User: The target is a DUF4325 domain-containing protein from Methanosarcinaceae: MNMLEAERINIKDKLSAHLSLRDSANQFFDELKQTNDAGNITIDFKDVQSISRSFAQQFLYRLENSDKEYTCINKPRKVEMMFKTVKNKGDKPVVVNSDESSVVNLSSALH

The starting binder is an antibody Fv: VH: QVQLQESGAELVRPGASVKLSCKASGYTFTGFHMNWVKQRPGQGLEWIGNIYPRYDDTNYNQKFKDKATLTVDKSSNTAYIQLSSPTSEDSAVYYCTRESNPNSYWGQGTTLTVSA VL: DIQLTQSPALMSASPGEKVTMTCSASSSVRDVYWYQQKPRSSPKPWIYLTNYLVSGVPARFSGSGSGTSYSLTISSMEAEDAATYYCQQINSLPSTFGGGTKLELK

The predicted pose of the binder on its target:
């Protein structure tokens, strides 16, 4: 069997167009581990219509903690924005008013 | 992080079999194809073939089927290419590459010179 | 075998110019992969899955295409972009590379 290109898996076909449950994210990766021994997989988000924060959090956690290498493609805007939001752990806006604009340097020191 | 470390430059006489190596680290060696690519001086890239270390499955470009033999040593995470009966046409840089998404990883290349 | 034909073989561009080079396949492929190579260096992965930039590749680069017709575009040429660019398909065995497009700074 020739596997020159990474296997491409449509997540809608494996789960749903509506990615809502943390347990569904776990099921997806558990099934991949049992059925696929390749080191790399391409996950295709074509036709996904919604994604919850809890699904996205668990999905990215499983990606980061897998011994496989994953590439996610065709992410609809809402999926891309949700993944970006979940990944941005340390980027919080700093609230500075005009009387304290010089405090920007003090804000970095106050962290 | 993924690294592919290739063996050093080789100078051989025509007909003297040669074996080049590629030591992999930073990933699960058995889960990815290891590919070999040839580049002659001033020329483009040619895919020689690949091997899937878990099963020792090989695929060869027909052009190289009688020239190259691909093997692995799973205990040392090392891939090999053996070139039989080298001629001046085999003088080239030989790269090992691991294909992946988002990108492939390439060794630094091994220069083989077949002197007349 | 799927033959990839890159055009042009050689081109030059001044800083700031838009650059477009093409990769044509003899039969349909799912995706192409692009590599940048400078003299005495190994090829560097540049664009994967047709239009995704490898980490660290400048945003001025883009890839596009489908079927038998693919392209790499530089929105605004920089001196460091002078190199030879190769496309590759891995959809069908044997994997094949295009002949390359050498891009020179004018």
């Amino acid at each position: 069997m020739n596997m020159l290109e990474a296997e491409r898996i449509n997540i809608k076909d494996k789960l749903s167009a509506h990615l809502s449950l943390r347990d569904s994210a776990n099921q997806f990766f558990d099934e991949l581990k049992q059925t696929n021994d390749a080191g790399n997989i391409t996950i295709d988000f074509k036709d996904v219509q919604s994604i919850s924060r809890s699904f996205a959090q668990q999905f990215l956690y499983r990606l980061e903690n897998s011994d496989k290498e994953y590439t996610c493609i065709n992410k609809p805007r809402k999926v891309e924005m949700m993944f970006k939001t979940v990944k941005n752990k340390g980027d919080k806006p700093v609230v500075v008013n005009s009387d304290e604009s010089s405090v920007v340097n003090l804000s970095s020191a106050l962290h | 992080q993924v690294q592919l470390q290739e063996s050093g430059a080789e100078l051989v006489r025509p007909g003297a079999s040669v074996k080049l190596s590629c030591k992999a680290s930073g990933y699960t060696f058995t889960g990815f194809h290891m590919n070999w690519v040839k580049q002659r001086p001033g020329q483009g890239l040619e895919w020689i073939g690949n091997i899937y270390p878990r099963y020792d499955d090989t695929n060869y470009n027909q052009k190289f089927k009688d020239k190259a033999t691909l093997t692995v040593d799973k205990s040392s995470n090392t891939a090999y290419i053996q070139l039989s009966s080298p001629t001046s046409e085999d003088s080239a840089v030989y790269y090992c590459t691991r294909e992946s998404n988002p990108n492939s990883y390439w060794g630094q290349g091994t220069t083989l010179t077949v002197s007349a | 075998d799927i033959q990839l034909t890159q055009s042009p073989a050689l081109m030059s561009a001044s800083p700031g110019e838009k650059v477009t080079m093409t990769c044509s396949a003899s039969s349909s492929v799912r995706d192409v992969y692009w590599y940048q190579q400078k003299p005495r260096s190994s090829p560097k992965p540049w664009i994967y899955l047709t239009n995704y930039l490898v980490s660290g590749v400048p945003a001025r680069f883009s890839g596009s295409g489908s079927g038998t017709s693919y392209s790499l575009t530089i929105s605004s040429m920089e001196a460091e972009d002078a190199a030879t660019y190769y496309c590759q398909q891995i959809n069908s065995l044997p994997s094949t590379f295009g002949g390359g497009t050498k891009l020179e700074l004018k």

Where do they meet?

Expert: The site covers the target's N-terminal residues through Arg8, the stretch from Asp37 to Thr42, and another from Asp67 to Asn74. Binder residues carry HC or LC for heavy or light chain, and all others are the target's. Numbering runs sequentially along each chain, without an antibody scheme. All structures and binding outcomes here come from computation, not experiment.

User: What happens in the first round, with tyrosine in place of HC Phe32 and tryptophan in place of LC Tyr33?

Expert: HC Phe32 rests against target Gly39, Asn40 and Glu69, while LC Tyr33 grazes Glu5. The pair is predicted to destabilize the complex greatly. No reliable pose emerges, so crowding by the larger side chains is only a guess.

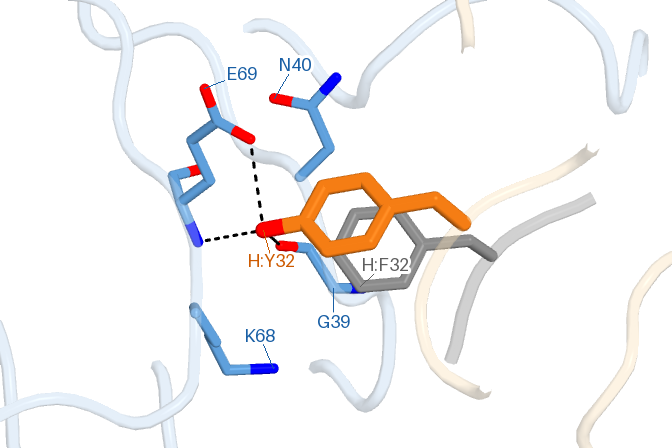
Tyrosine (orange) in place of HC Phe32 (gray), with target Gly39, Asn40, Lys68 and Glu69 (blue). In every panel, a dashed line is a polar contact in that particular model; the discussion ignores those that don't recur across predictions.

User: What about that same HC tyrosine, with phenylalanine in place of HC His33 and serine in place of LC Leu93?

Expert: HC His33 contacts target Met3 and hydrogen-bonds to its backbone, and LC Leu93 lies against Leu4. This variant ranks lower. Its placement is uncertain, but phenylalanine cannot make that bond and serine offers little hydrophobic surface.

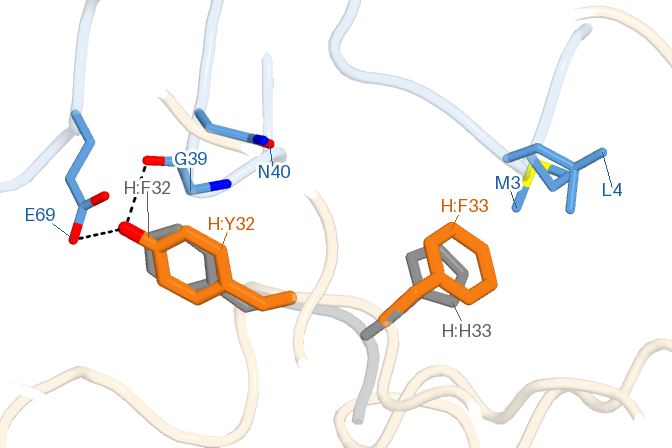
Tyrosine and phenylalanine at HC 32 and 33, with target Met3, Leu4, Gly39, Asn40 and Glu69.

User: And serine in place of HC Gly31, arginine in place of HC Glu99 and tyrosine in place of LC Ser92?

Expert: HC Gly31 shares a backbone hydrogen bond with target Gly39. The other two skim Leu4, and HC Glu99 also brushes Asn40. The result ranks far lower, with no dependable structure to explain why.

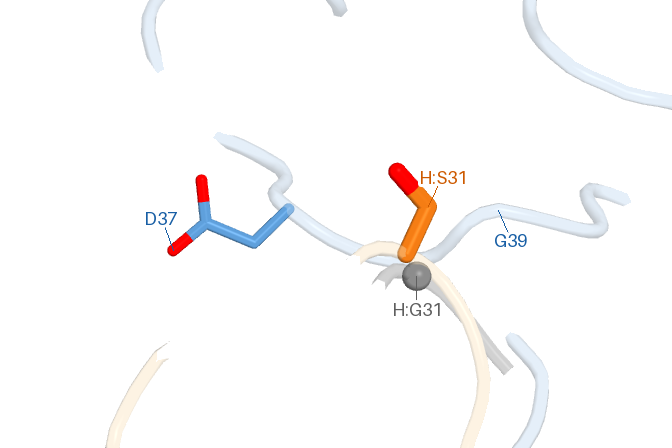
Serine in place of HC Gly31, with target Asp37 and Gly39.

User: How about aspartate in place of HC Tyr27, methionine in place of LC Ile90 and glycine in place of LC Ser95?

Expert: LC Ile90 sits against target Leu4 and Glu5, while HC Tyr27 just reaches Glu69 and LC Ser95 just reaches Leu4. Strong destabilization is predicted. The geometry is unresolved, though aspartate might repel Glu69.

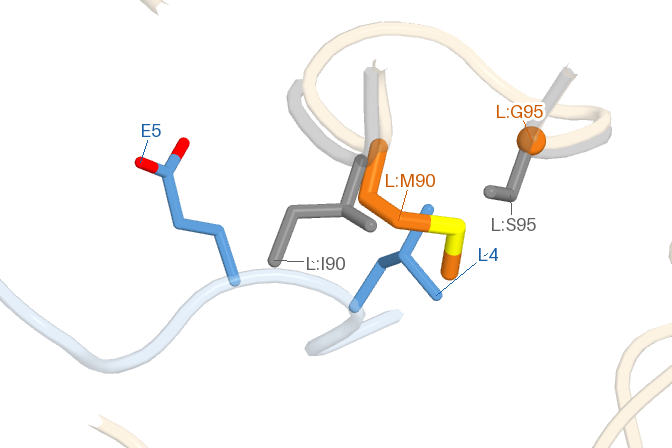
Methionine and glycine at LC 90 and 95, overlaid on the earlier pose with target Leu4 and Glu5.

User: What comes of asparagine in place of HC Ser100, glutamate in place of LC Arg30 and histidine in place of LC Tyr48?

Expert: LC Arg30 lies against target Arg8 despite their like charges. HC Ser100 grazes Asn40 and Glu69, and the framework's LC Tyr48 grazes Thr71. The combination ranks far lower. Opposite charges look attractive on paper, but no trustworthy pose shows them pairing.

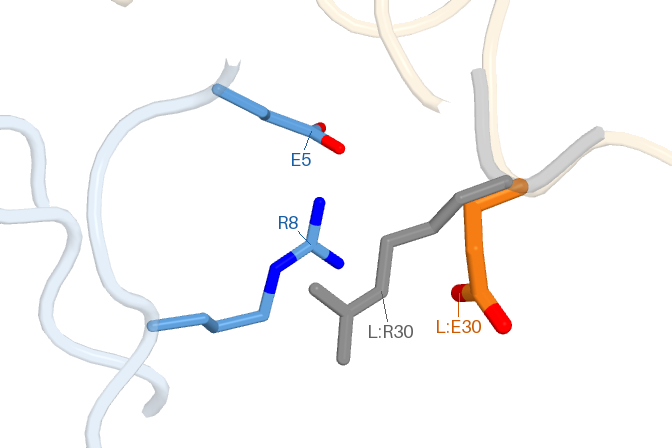
Glutamate in place of LC Arg30, overlaid on the earlier pose with target Glu5 and Arg8.

User: And tyrosine in place of HC Phe32, glutamate in place of HC Ser100 and aspartate in place of LC Leu49?

Expert: Both HC residues border target Asn40 and Glu69, and LC Leu49 lightly meets several residues, including Glu5 and Ile73. This is predicted to destabilize the complex severely. No clear arrangement results, though the added acids may repel those target glutamates.

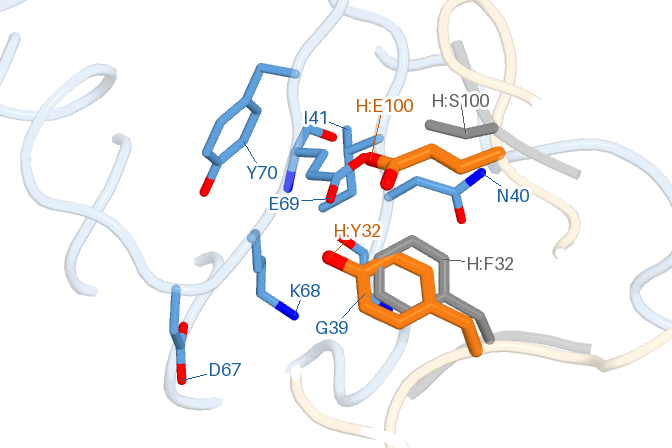
Tyrosine and glutamate at HC 32 and 100, overlaid on the earlier pose with target Gly39, Asn40 and Glu69.

User: What about asparagine in place of HC Thr28 and histidine in place of HC Tyr52?

Expert: HC Thr28 brushes target Asp67, and HC Tyr52 hydrogen-bonds to the Asp37 backbone. The pair ranks much lower. The shorter histidine might miss that bond, but the model is too uncertain to tell.

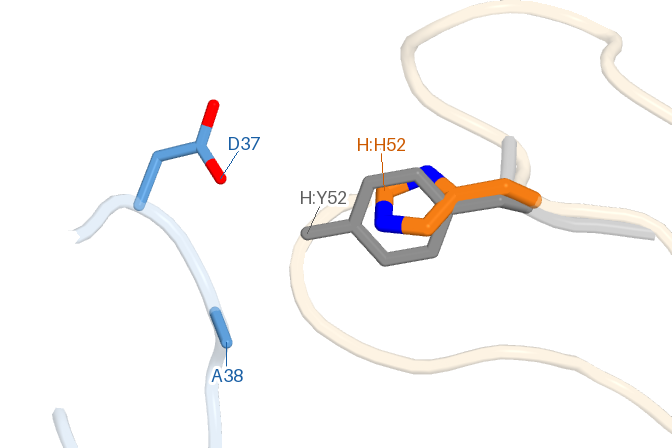
Histidine in place of HC Tyr52, overlaid on the earlier pose with target Asp37 and Ala38.

User: Suppose a round has tyrosine in place of HC Gly31, and arginine in place of both HC Glu99 and LC Ser92?

Expert: The glycine bonds to target Gly39, and the others sit at the edge of Leu4. A large destabilization is predicted, without a credible pose. Two long, positive side chains may be poor company for that leucine.

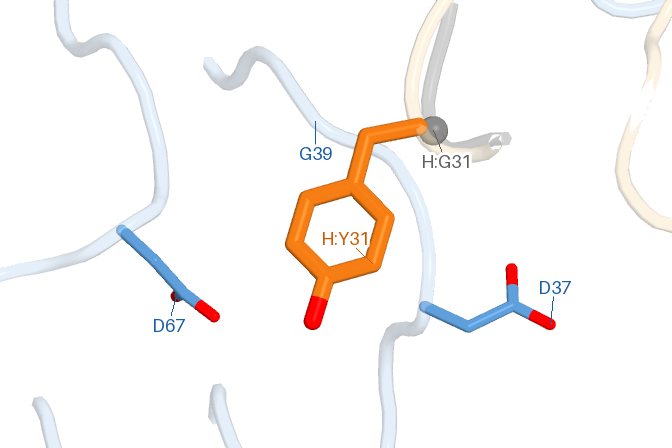
Tyrosine in place of HC Gly31, overlaid on the earlier pose with target Asp37, Gly39 and Asp67.

User: How do lysine in place of HC Arg98 and histidine in place of LC Tyr48 fare?

Expert: HC Arg98, in CDR-H3, forms a salt bridge with target Glu69, while LC Tyr48 skims Thr71. They rank lower. The new contacts are unclear; lysine keeps the charge but may lack arginine's reach and bonding geometry.

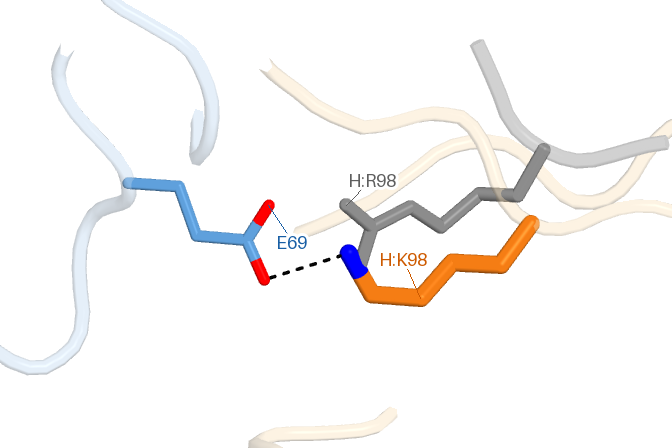
Lysine in place of HC Arg98, with target Glu69.

User: And histidine in place of HC Ser100 with aspartate in place of LC Arg30?

Expert: The serine lightly meets target Asn40 and Glu69, and the arginine leans on Arg8. This variant ranks far lower and cannot be placed reliably. Both acids tried at LC 30 may sacrifice useful packing, but each comes with a mutation at HC 100.

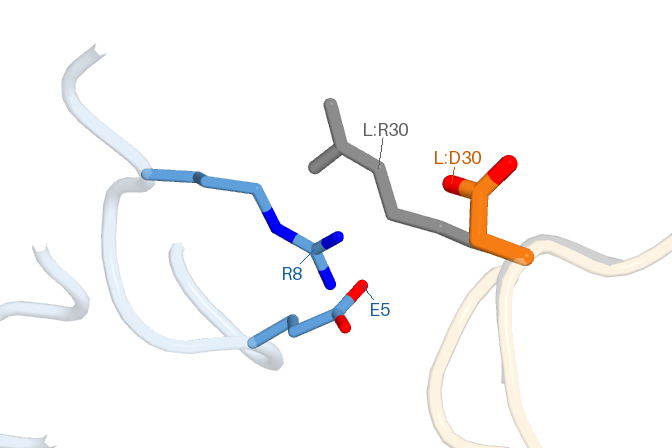
Aspartate in place of LC Arg30, overlaid on the earlier pose with target Glu5 and Arg8.

User: What of histidine in place of HC Arg98, serine in place of HC Glu99 and tryptophan in place of LC Ser95?

Expert: HC Arg98 pairs with target Glu69, and the others graze Leu4. The set is predicted to destabilize the complex greatly. With no settled structure, a lost salt bridge and an oversized tryptophan are both plausible causes.

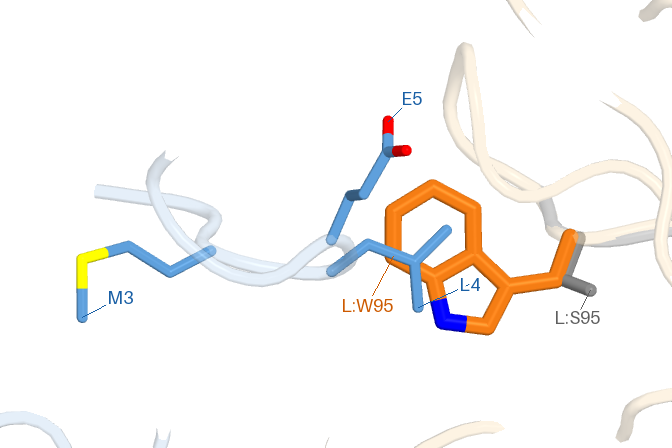
Tryptophan in place of LC Ser95, overlaid on the earlier pose with target Met3, Leu4 and Glu5.

User: How about isoleucine in place of HC Gly31, valine in place of LC Ile90 and glycine in place of LC Asn91?

Expert: HC Gly31 bonds to target Gly39, LC Ile90 contacts Leu4 and Glu5, and LC Asn91 brushes Glu5. This ranks higher, and all three mutations enter the working design, until now the starting sequence.

HC Ile31 keeps the backbone bond and adds packing against Gly39, Asp67 and Lys68. HC Thr28 now touches and hydrogen-bonds to Asp67, although HC Arg54 loses its packing and backbone bond at Asp37. The two LC positions keep their contacts, so the fuller fit of CDR-H1 is a likely reason, though no variant isolates it.

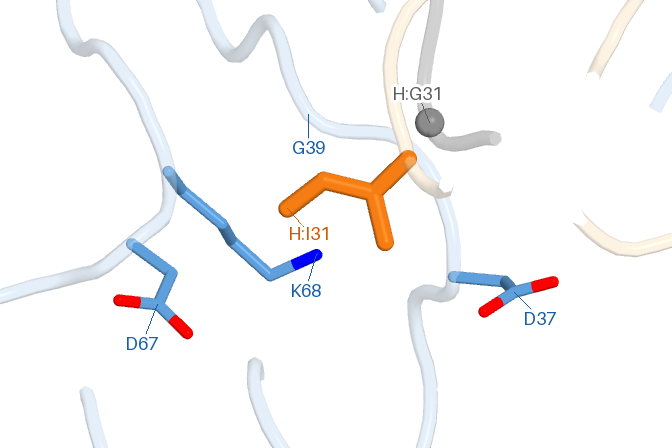
Isoleucine in place of HC Gly31, with target Asp37, Gly39, Asp67 and Lys68.

User: What follows from threonine in place of HC Ile31, phenylalanine in place of HC Asp57 and glutamate in place of LC Leu49?

Expert: HC Ile31 has the contacts just described, HC Asp57 grazes target Met1, and LC Leu49 skims Arg8, Thr42, Thr71 and Ile73. The variant ranks far lower than the working design. Its pose is doubtful, but making two hydrophobic positions polar may cost packing.

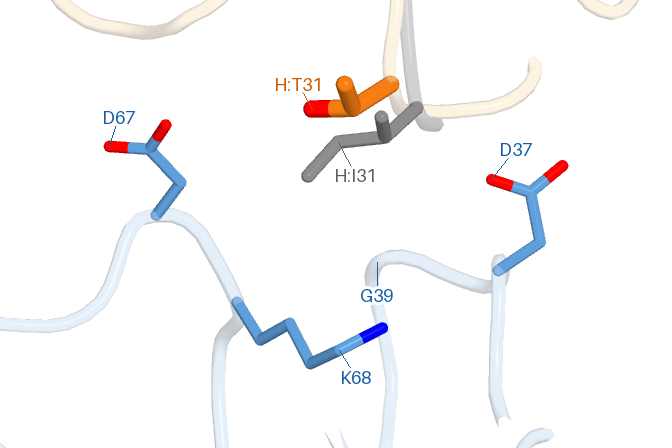
Threonine in place of HC Ile31, overlaid on the earlier pose with target Gly39, Asp67 and Lys68.

User: And histidine in place of HC Thr28 with arginine in place of HC Tyr52?

Expert: HC Thr28 touches and bonds to target Asp67, while HC Tyr52 meets Met1 and bonds to the Asp37 backbone. The ranking is essentially unchanged, so the working design stays. Histidine preserves the Asp67 contacts. The new arginine forms a salt bridge with Asp37 as HC Arg54 loses its own, probably an even trade.

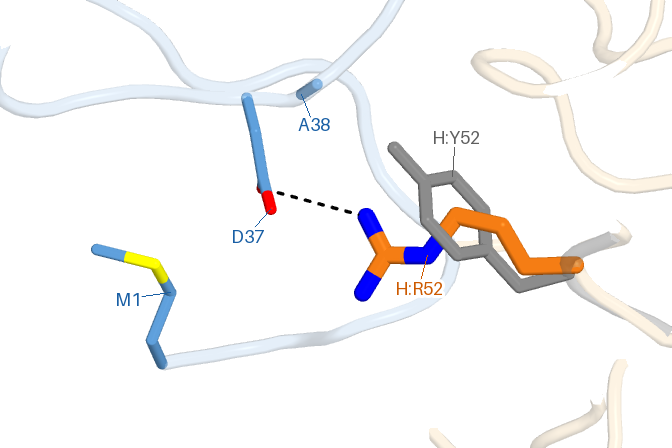
Arginine in place of HC Tyr52, with target Met1, Asp37 and Ala38.

User: What about arginine in place of HC His33 and threonine in place of HC Asn101?

Expert: In the working design, HC His33 only brushes target Met1 and Met3, and HC Asn101 hydrogen-bonds to Thr42. The pair ranks about level and is not kept. Both new residues make only glancing contacts, the Thr42 bond disappears, and HC Ile31 loses its packing against Lys68. The contacts do not explain why this costs so little.

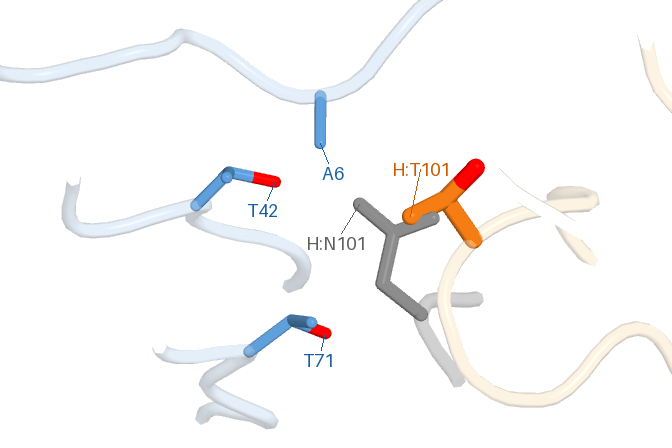
Threonine in place of HC Asn101, with target Ala6, Thr42 and Thr71.

User: And phenylalanine in place of HC Glu99 with leucine in place of LC Val90?

Expert: HC Glu99 grazes target Leu4 and Asn40, and LC Val90 rests against Leu4 and Glu5. These mutations are predicted to stabilize the complex greatly, and both join the working design.

LC Leu90 keeps the same partners, and HC Phe99 only skims Leu4. The gains lie nearby: HC Asn50 hydrogen-bonds to the Met3 backbone, HC Ser100 settles against Asn40, and HC Asn101 adds a backbone hydrogen bond with Asn40. HC Thr28 loses its bond to Asp67. Removing a charge and adding hydrophobic bulk near Leu4 may seat the loops better, but neither mutation can take sole credit.

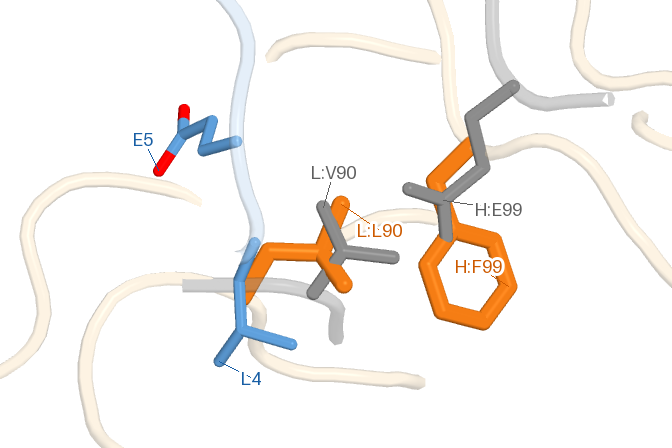
Leucine at LC 90 and phenylalanine at HC 99, with target Leu4 and Glu5.

User: What happens with glutamine in place of HC Arg98, lysine in place of LC Tyr33 and asparagine in place of LC Tyr48?

Expert: HC Arg98 bridges to target Glu69, LC Tyr33 now touches and hydrogen-bonds to Glu5, and LC Tyr48 brushes Thr71. The trio ranks much lower. No convincing pose appears, but neutral glutamine cannot keep the salt bridge, which may contribute.

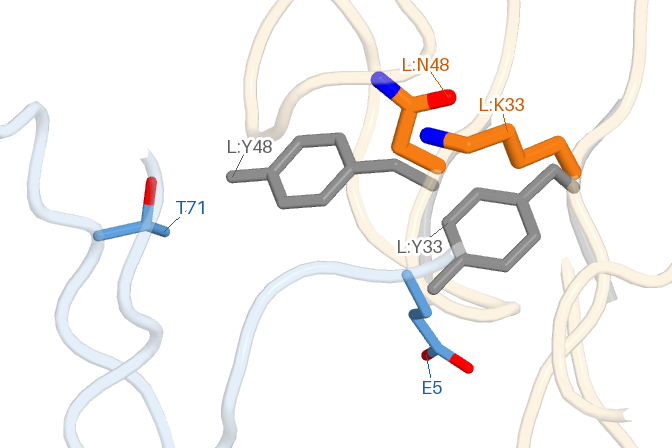
Lysine and asparagine at LC 33 and 48, overlaid on the earlier pose with target Glu5 and Thr71.

User: How about arginine in place of HC Tyr55 and alanine in place of LC Leu90?

Expert: HC Tyr55 lies against target Asp37 and hydrogen-bonds to it, while LC Leu90 covers Leu4 and Glu5. The change is predicted to destabilize the complex. HC Arg55 gains a salt bridge with Asp37, but LC Ala90 scarcely reaches Met3, Leu4 and Glu5. HC Phe99 and LC Tyr33 pick up packing against Leu4 as HC Trp47 loses it, and HC Asn50 and HC Tyr52 lose their holds on Met3 and Met1, respectively. A poorer fit around the target's N-terminus may outweigh the new charge pair.

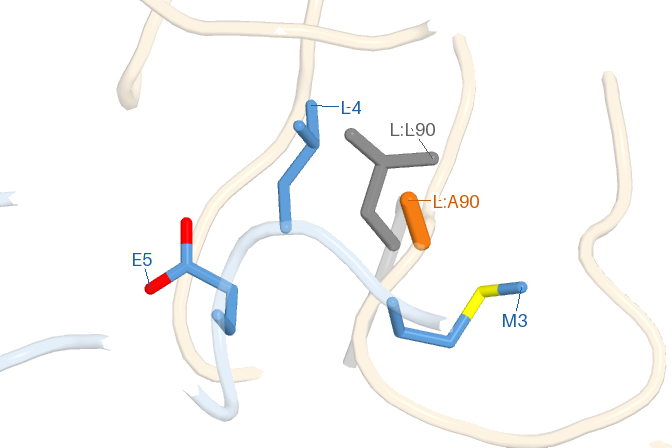
Alanine in place of LC Leu90, with target Met3, Leu4 and Glu5.

User: Which design ranks highest overall, and what does this target want?

Expert: The best is the working design carrying HC Ile31, HC Phe99, LC Leu90 and LC Gly91: VH: QVQLQESGAELVRPGASVKLSCKASGYTFTIFHMNWVKQRPGQGLEWIGNIYPRYDDTNYNQKFKDKATLTVDKSSNTAYIQLSSPTSEDSAVYYCTRFSNPNSYWGQGTTLTVSA VL: DIQLTQSPALMSASPGEKVTMTCSASSSVRDVYWYQQKPRSSPKPWIYLTNYLVSGVPARFSGSGSGTSYSLTISSMEAEDAATYYCQQLGSLPSTFGGGTKLELK

It ranks far higher than the start, and its interface is predicted with confidence.

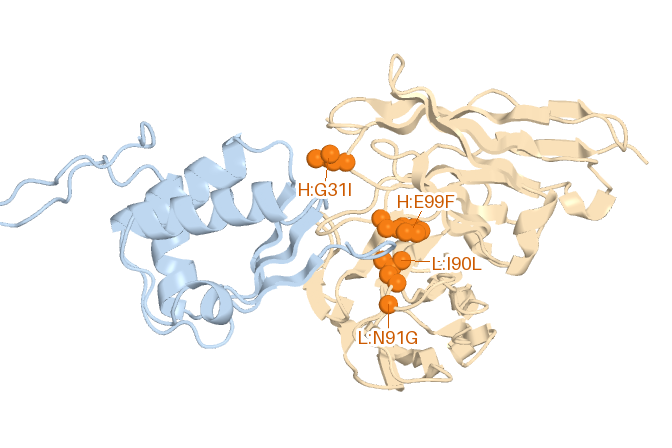
The whole final complex, with the target pale blue, the binder pale orange and side chains that differ from the start as orange spheres.

The predictions favor a hydrophobic surround for target Met3 and Leu4, built from leucines at LC 90 and 93 and tryptophan at HC 47, with phenylalanine nearby at HC 99. In CDR-H1, they favor isoleucine at HC 31 and phenylalanine at HC 32, covering Gly39, Asn40 and Asp67 through Glu69.

Polar partners complete the modelled interface. HC Arg98 pairs with Glu69, while HC Tyr52, HC Arg54 and HC Tyr55 gather around Asp37. HC Asn50 bonds to Met3, and HC Asn101 to Asn40, Thr42 and Thr71. LC Tyr33 meets Glu5, LC Asp31 pairs with Arg8, and LC Tyr52 meets Ile73 and Asn74.

The predictions disfavor variants that replace HC Arg98, put tyrosine at HC 32 or arginine at HC 99, place acids at LC 30 or 49, or shrink LC 90 to alanine. Variants with an extra arginine near Asp37 show no predicted gain. Because every round combines mutations, these cautions apply most firmly to the combinations tried.